# Designing a minibinder for the NHR domain of Neuralized-like protein 4

The target is an NHR domain of human Neuralized-like protein 4. Its binding site spans loops, strands and a short helical stretch, mixing aromatic and other nonpolar side chains with charges of both signs.

Target sequence: AHRFHSTCGKNVTLEEDGTRAVRAAGYAHGLVFSTKELRAEEVFEVKVEELDEKWAGSLRLGLTTLAPGEMGPGAGGGGPGLPPSLPELRTKTTWMVSSCEVRRDGQLQRMNYGRNLERLGVGSRVGVRRGADDTMHILVDGEDMGPAATGIAKNVWAVLDLYGPVRGVSIVSS

Starting binder, a helical design of 65 residues: NRELEEALEAIKEVIVKILKILKTEEARRALREMGFSYADEKWKIERKLDRALFPIEEILEELRQ

Co-folded model of the target and the binder:
Amino acid sequence: AHRFHSTCGKNVTLEEDGTRAVRAAGYAHGLVFSTKELRAEEVFEVKVEELDEKWAGSLRLGLTTLAPGEMGPGAGGGGPGLPPSLPELRTKTTWMVSSCEVRRDGQLQRMNYGRNLERLGVGSRVGVRRGADDTMHILVDGEDMGPAATGIAKNVWAVLDLYGPVRGVSIVSS
Amino acid sequence: NRELEEALEAIKEVIVKILKILKTEEARRALREMGFSYADEKWKIERKLDRALFPIEEILEELRQ
Repeated sequence: AHRFHSTCGKNVTLEEDGTRAVRAAGYAHGLVFSTKELRAEEVFEVKVEELDEKWAGSLRLGLTTLAPGEMGPGAGGGGPGLPPSLPELRTKTTWMVSSCEVRRDGQLQRMNYGRNLERLGVGSRVGVRRGADDTMHILVDGEDMGPAATGIAKNVWAVLDLYGPVRGVSIVSS
Repeated sequence: NRELEEALEAIKEVIVKILKILKTEEARRALREMGFSYADEKWKIERKLDRALFPIEEILEELRQ
């Protein structure tokens, strides 16, 4: 079963034995990772538990070749540390979806993909799947939105950015 | 200084309002109609505004210690 890795953004508090993540302060510094690599066809899925509507933006999520255990300490640690947001995570290869857009290492690859992740509410479910065909798929409320990206590396972790309005998420059972 | 904190909070509020305007469904529909060049320009603006919030938050943290 998946949990959130202890390496996480400085504003993140992990709860419920690592199955719930909350951005306890601010609007950013909300990166969280799966503890394990995703197996082919495995879905890493969360449910939105809390929103803070005073902020703007979208939950961001995707796959990264950055093993979270290879980063320095989490939340504000002394080592190279995590960046404040997913678009700034550039040390390895990261594919991300936000809003309706797919980006690889910050560079726009697709638009009009899936459903608008800015419109998530409390109870919404969002997942990411690494396809056996080396694709990345996003799921919204259990519905597969189709391949977002291709050429996905074999060794990837799920990564999420509790950004803006999305303050808290919990892992949906593995 | 309370006045400085209040001024910085006001700047944050304006930046967030602008980001919300850029993320409206009308702006998103325009994005879909105008293609990558509009999306790229809008993203650049959004990123600059988003990144401006980081130093403001850092200053506020320092003032409140």

All structures and outcomes here come from computation, with nothing measured in the laboratory. Each step mutates the best design so far, and residues belong to the binder unless assigned to the target.

## Step 1: Position 25

Assuming the glutamate 25 to glutamine variant were built, would it beat the starting design? Probably not; it is predicted to fall short.

Glu25, in the second helix, forms a salt bridge with target Arg119. Glutamine has a similar shape but no charge, which may explain why the variant finds no reliable placement. Glu25 stays.

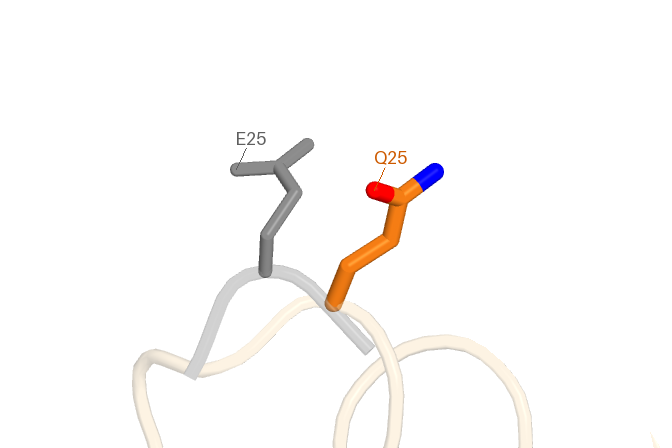
Glutamate 25 (gray) to glutamine (orange), with the old binder laid onto the new pose; target residues, blue in close-ups, are too distant to appear. In every panel, a dashed line is a polar contact in that particular model; the text counts only contacts that most of the models share.

## Step 2: Position 51

Does arginine 51 to alanine improve recognition of the target? No, predicted recognition worsens.

Arg51, in the third helix, pairs with target Glu88. Alanine has neither the reach nor the charge for that salt bridge, and the modelled docking becomes uncertain. Arg51 is retained.

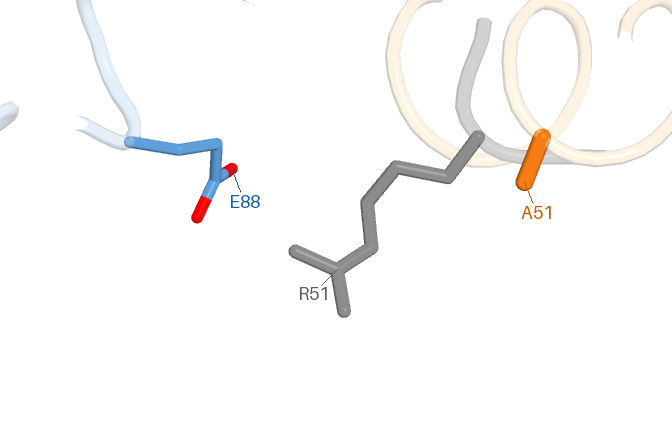
Arginine 51 to alanine, beside target Glu88.

## Step 3: Position 23

Which direction does predicted binding move with lysine 23 to arginine? Upward, making this the best design so far.

From the first helix, Lys23 rests against target Ala56 and Gly57 and forms a salt bridge with target Glu118. Arginine still touches all three, but exchanges the bridge for hydrogen bonds to target Tyr163 and the backbone of target Ala56. Its broad head offers more hydrogen-bond donors, which may outweigh both its closeness to positive target Arg60 and the loss of Glu61's bridge to target Lys10.

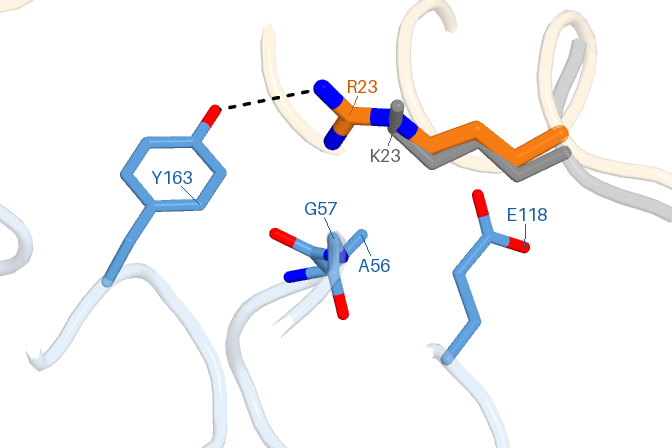
Lysine 23 to arginine, with target Ala56, Gly57, Glu118 and Tyr163.

## Step 4: Positions 20 and 43

Is the variant combining lysine 20 to glutamine and tryptophan 43 to glutamate predicted to bind more strongly? No, it appears to bind far more weakly, and both mutations are dropped.

Lys20, in the first helix, touches target Ala56. Trp43, in the third, lies against target Pro87, Met96 and Arg103. The variant has no dependable pose. Replacing a large ring with an acid plausibly costs nonpolar packing, but the two effects cannot be separated.

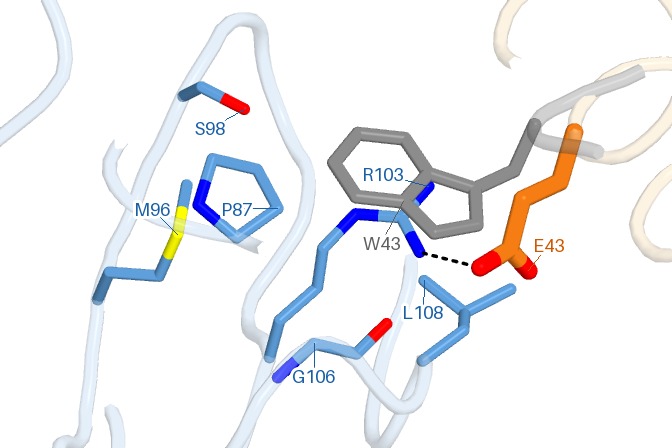
Tryptophan 43 to glutamate, near target Pro87, Met96 and Arg103.

## Step 5: Position 54

Should phenylalanine 54 to glutamate be avoided? Yes, predicted binding drops.

Phe54, in the third helix, sits against target Pro84. Glutamate instead makes a salt bridge to target Lys10 and a hydrogen bond to target His29. Other contacts shift too, with Asp50 losing its bridge to target Arg60. The new polar links apparently do not repay these losses, so Phe54 stays.

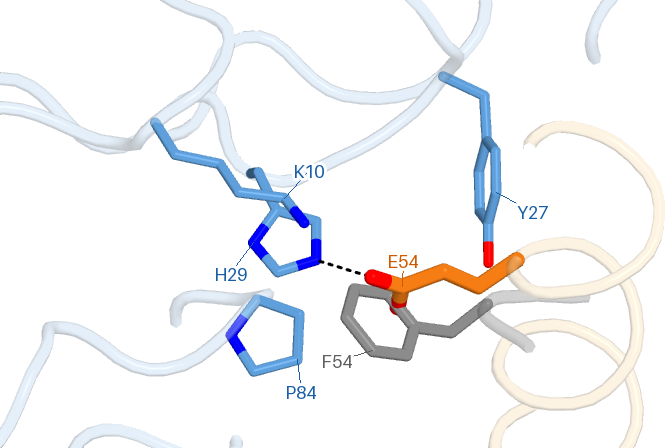
Phenylalanine 54 to glutamate, with target Lys10, Tyr27, His29 and Pro84.

## Step 6: Position 47

If the arginine 47 to glutamate variant were built, would it beat the best design so far? Probably not; it is expected to fall far short.

Arg47, in the third helix, touches target Pro87 and pairs with target Glu88, although positive target Arg90 is close. Reversing the charge leaves no convincing pose, suggesting that complementing the target's acid matters more than relieving that repulsion. Arg47 remains.

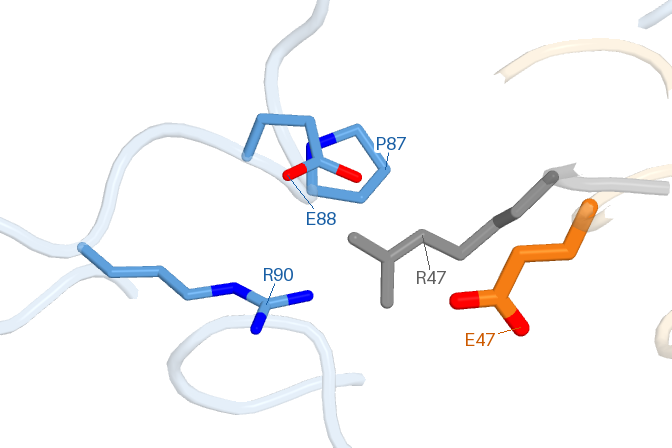
Arginine 47 to glutamate, with target Pro87, Glu88 and Arg90.

## Step 7: Position 40

Does aspartate 40 to glutamate improve recognition? Yes, predicted recognition improves slightly, and the mutation is carried forward.

Asp40, in the third helix, only grazes target Leu108. Glutamate keeps the charge and adds one carbon, apparently enough to lie against that leucine and hydrogen-bond to its backbone. Lys20 also gains a hydrogen bond to the backbone of target Lys54.

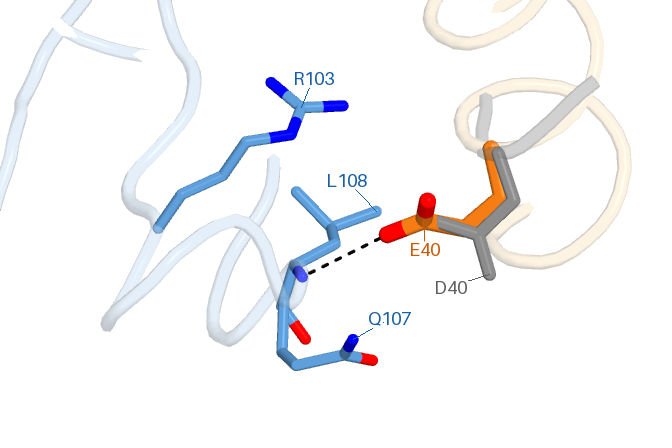
Aspartate 40 to glutamate, with target Arg103, Gln107 and Leu108.

## Step 8: Positions 16 and 43

Which way does predicted binding move with valine 16 to leucine plus tryptophan 43 to tyrosine? Steeply downward, so the pair is set aside.

In the first helix, Leu16 touches target Trp55 as valine does. The smaller ring of Tyr43 keeps target Pro87 and Arg103 but loses target Met96. Ala39 and Lys42 gain contacts, while Lys20 loses its hold on target Lys54 and Ala56. These mixed changes do not readily explain so large a drop.

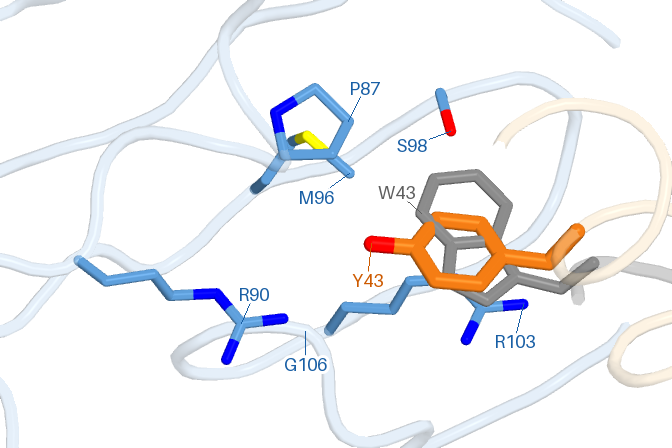
Tryptophan 43 to tyrosine, near target Pro87, Arg90, Met96 and Arg103.

## Step 9: Positions 19 and 43

Is the variant with leucine 19 to glycine and tryptophan 43 to tyrosine predicted to bind more strongly? Yes, it appears far stronger, and both mutations are kept.

In the first helix, Leu19 brushes target Tyr163, whereas Gly19 brushes target Ala56. Tyr43 again touches target Pro87 and Arg103 without reaching target Met96. Arg23 gains a salt bridge to target Glu118 and leaves target Arg60, while giving up its hydrogen bond to target Ala56.

Ala39 meets target Glu101 and makes a backbone hydrogen bond to target Arg103, but that also happens in step 8. Removing bulk at position 19 may let the binder settle differently, though neither mutation is tested alone.

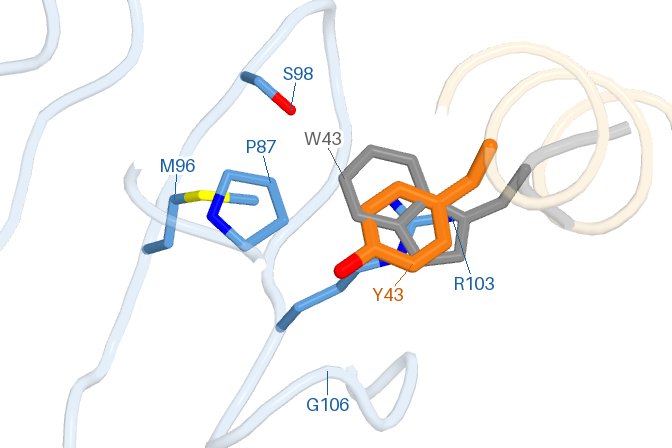
Tryptophan 43 to tyrosine, with target Pro87, Met96, Ser98, Arg103 and Gly106.

## Step 10: Positions 16 and 58

Should valine 16 to leucine together with glutamate 58 to aspartate be avoided? Not necessarily; the pair is predicted to be about neutral.

Leu16 preserves the contact with target Trp55. In the third helix, Glu58 has no consistent partner, while Asp58 pairs with target Lys10. Asp50, however, stops packing against target Tyr27, perhaps offsetting that gain. Neither mutation is adopted.

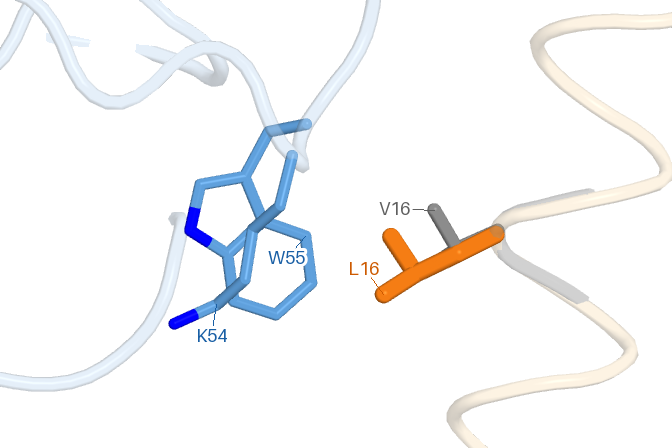
Valine 16 to leucine, with target Lys54 and Trp55.

## Step 11: Position 16

Would a variant built with only valine 16 to leucine beat the best design so far? Probably not; they are predicted to be about even.

Either nonpolar side chain lies against target Trp55, and the extra carbon brings no evident benefit. Lys20 and Asp50 each lose a contact at little apparent cost. Val16 stays. Because the surrounding design has changed, this does not settle leucine's role in step 8.

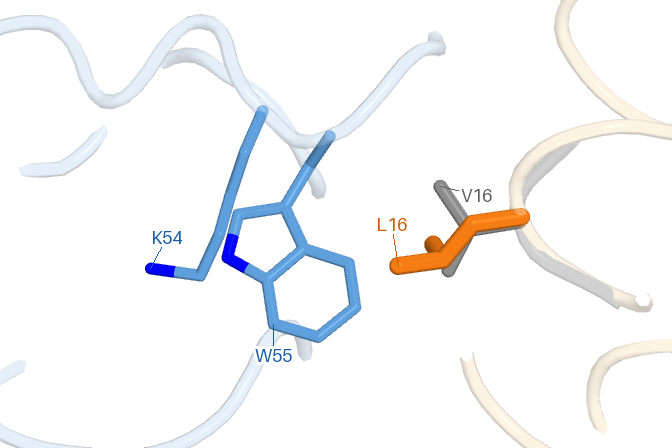
Valine 16 to leucine, beside target Lys54 and Trp55.

## Step 12: Positions 42 and 50

Do lysine 42 to arginine and aspartate 50 to tyrosine together improve recognition? No, predicted recognition worsens greatly, and both are discarded.

Both sit in the third helix. Lys42 hydrogen-bonds to target Ser99 and pairs with target Glu118. Asp50 bridges to target Arg60, and both touches and hydrogen-bonds to target Tyr27 and Tyr163. The variant cannot be placed reliably. A bulky, neutral tyrosine could disrupt that network, but Arg42 may contribute.

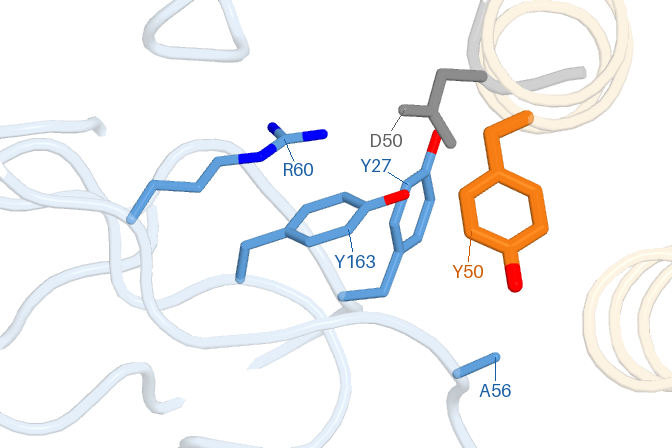
Aspartate 50 to tyrosine, with target Tyr27, Ala56, Arg60 and Tyr163.

## Step 13: Positions 23 and 43

Where does predicted binding move with arginine 23 to lysine and tyrosine 43 to tryptophan? Sharply downward, so Arg23 and Tyr43 remain.

Lys23 keeps the bridge to target Glu118 but loses target Ala56. Trp43 regains target Met96, while Arg47 loses target Pro87 and Glu88. The larger ring may displace Arg47, one helical turn away, though either reversal could be responsible. Gly19 is still present, so it does not sustain the gain by itself.

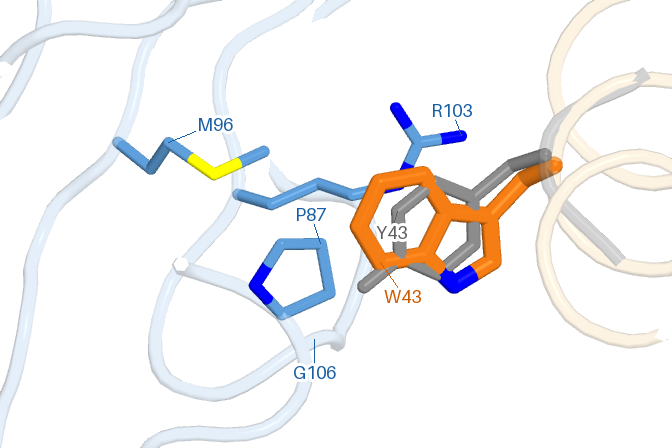
Tyrosine 43 to tryptophan, with target Pro87, Met96, Arg103 and Gly106.

## Step 14: Position 46

Is the glutamate 46 to serine variant predicted to bind more strongly? No, it appears weaker.

Glu46, in the third helix, pairs with target Arg60 and rests against target Tyr163. Serine keeps no stable contact, probably because it is short and uncharged. Glu46 is retained.

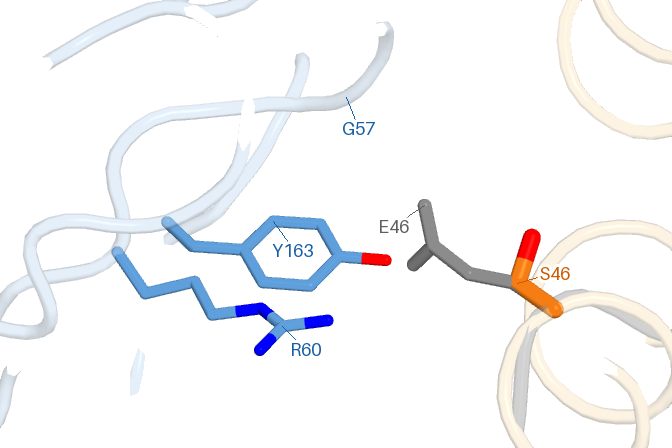
Glutamate 46 to serine, with target Gly57, Arg60 and Tyr163.

## The resulting design

The best design overall comes from step 9 and carries Gly19, Arg23, Glu40 and Tyr43. Its predicted binding is far better than the starting design's, with moderate confidence in the modelled interface.

Final sequence: NRELEEALEAIKEVIVKIGKILRTEEARRALREMGFSYAEEKYKIERKLDRALFPIEEILEELRQ

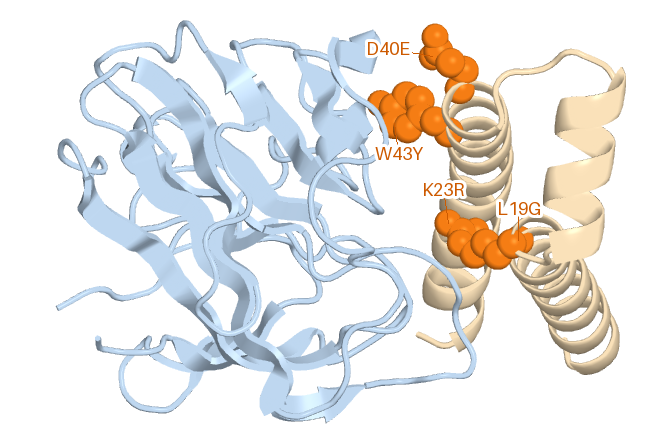
The final complex, with the target pale blue, the binder pale orange and side chains that differ from the start as orange spheres.

## What this target wants

The predictions favor an interface carried largely by the third helix, with matched charges: arginines at 47 and 51 for target Glu88, and acids at 46 and 50 for target Arg60. They also favor aromatic rings at 43 and 54 against target Pro87 and Pro84, and slightly prefer glutamate to aspartate at 40.

On the first helix, they favor Arg23 near target Ala56 and Glu118, and Gly19 in combination with Tyr43. In that setting, valine or leucine at 16 suits target Trp55.

They disfavor removing the charge at 25, 46 or 51, reversing it at 47, or replacing Phe54 with an acid. Glu43 and Tyr50 also look unfavorable, although each is tested only alongside another mutation. A new salt bridge does not guarantee better predicted binding, so weigh it against the contacts lost elsewhere.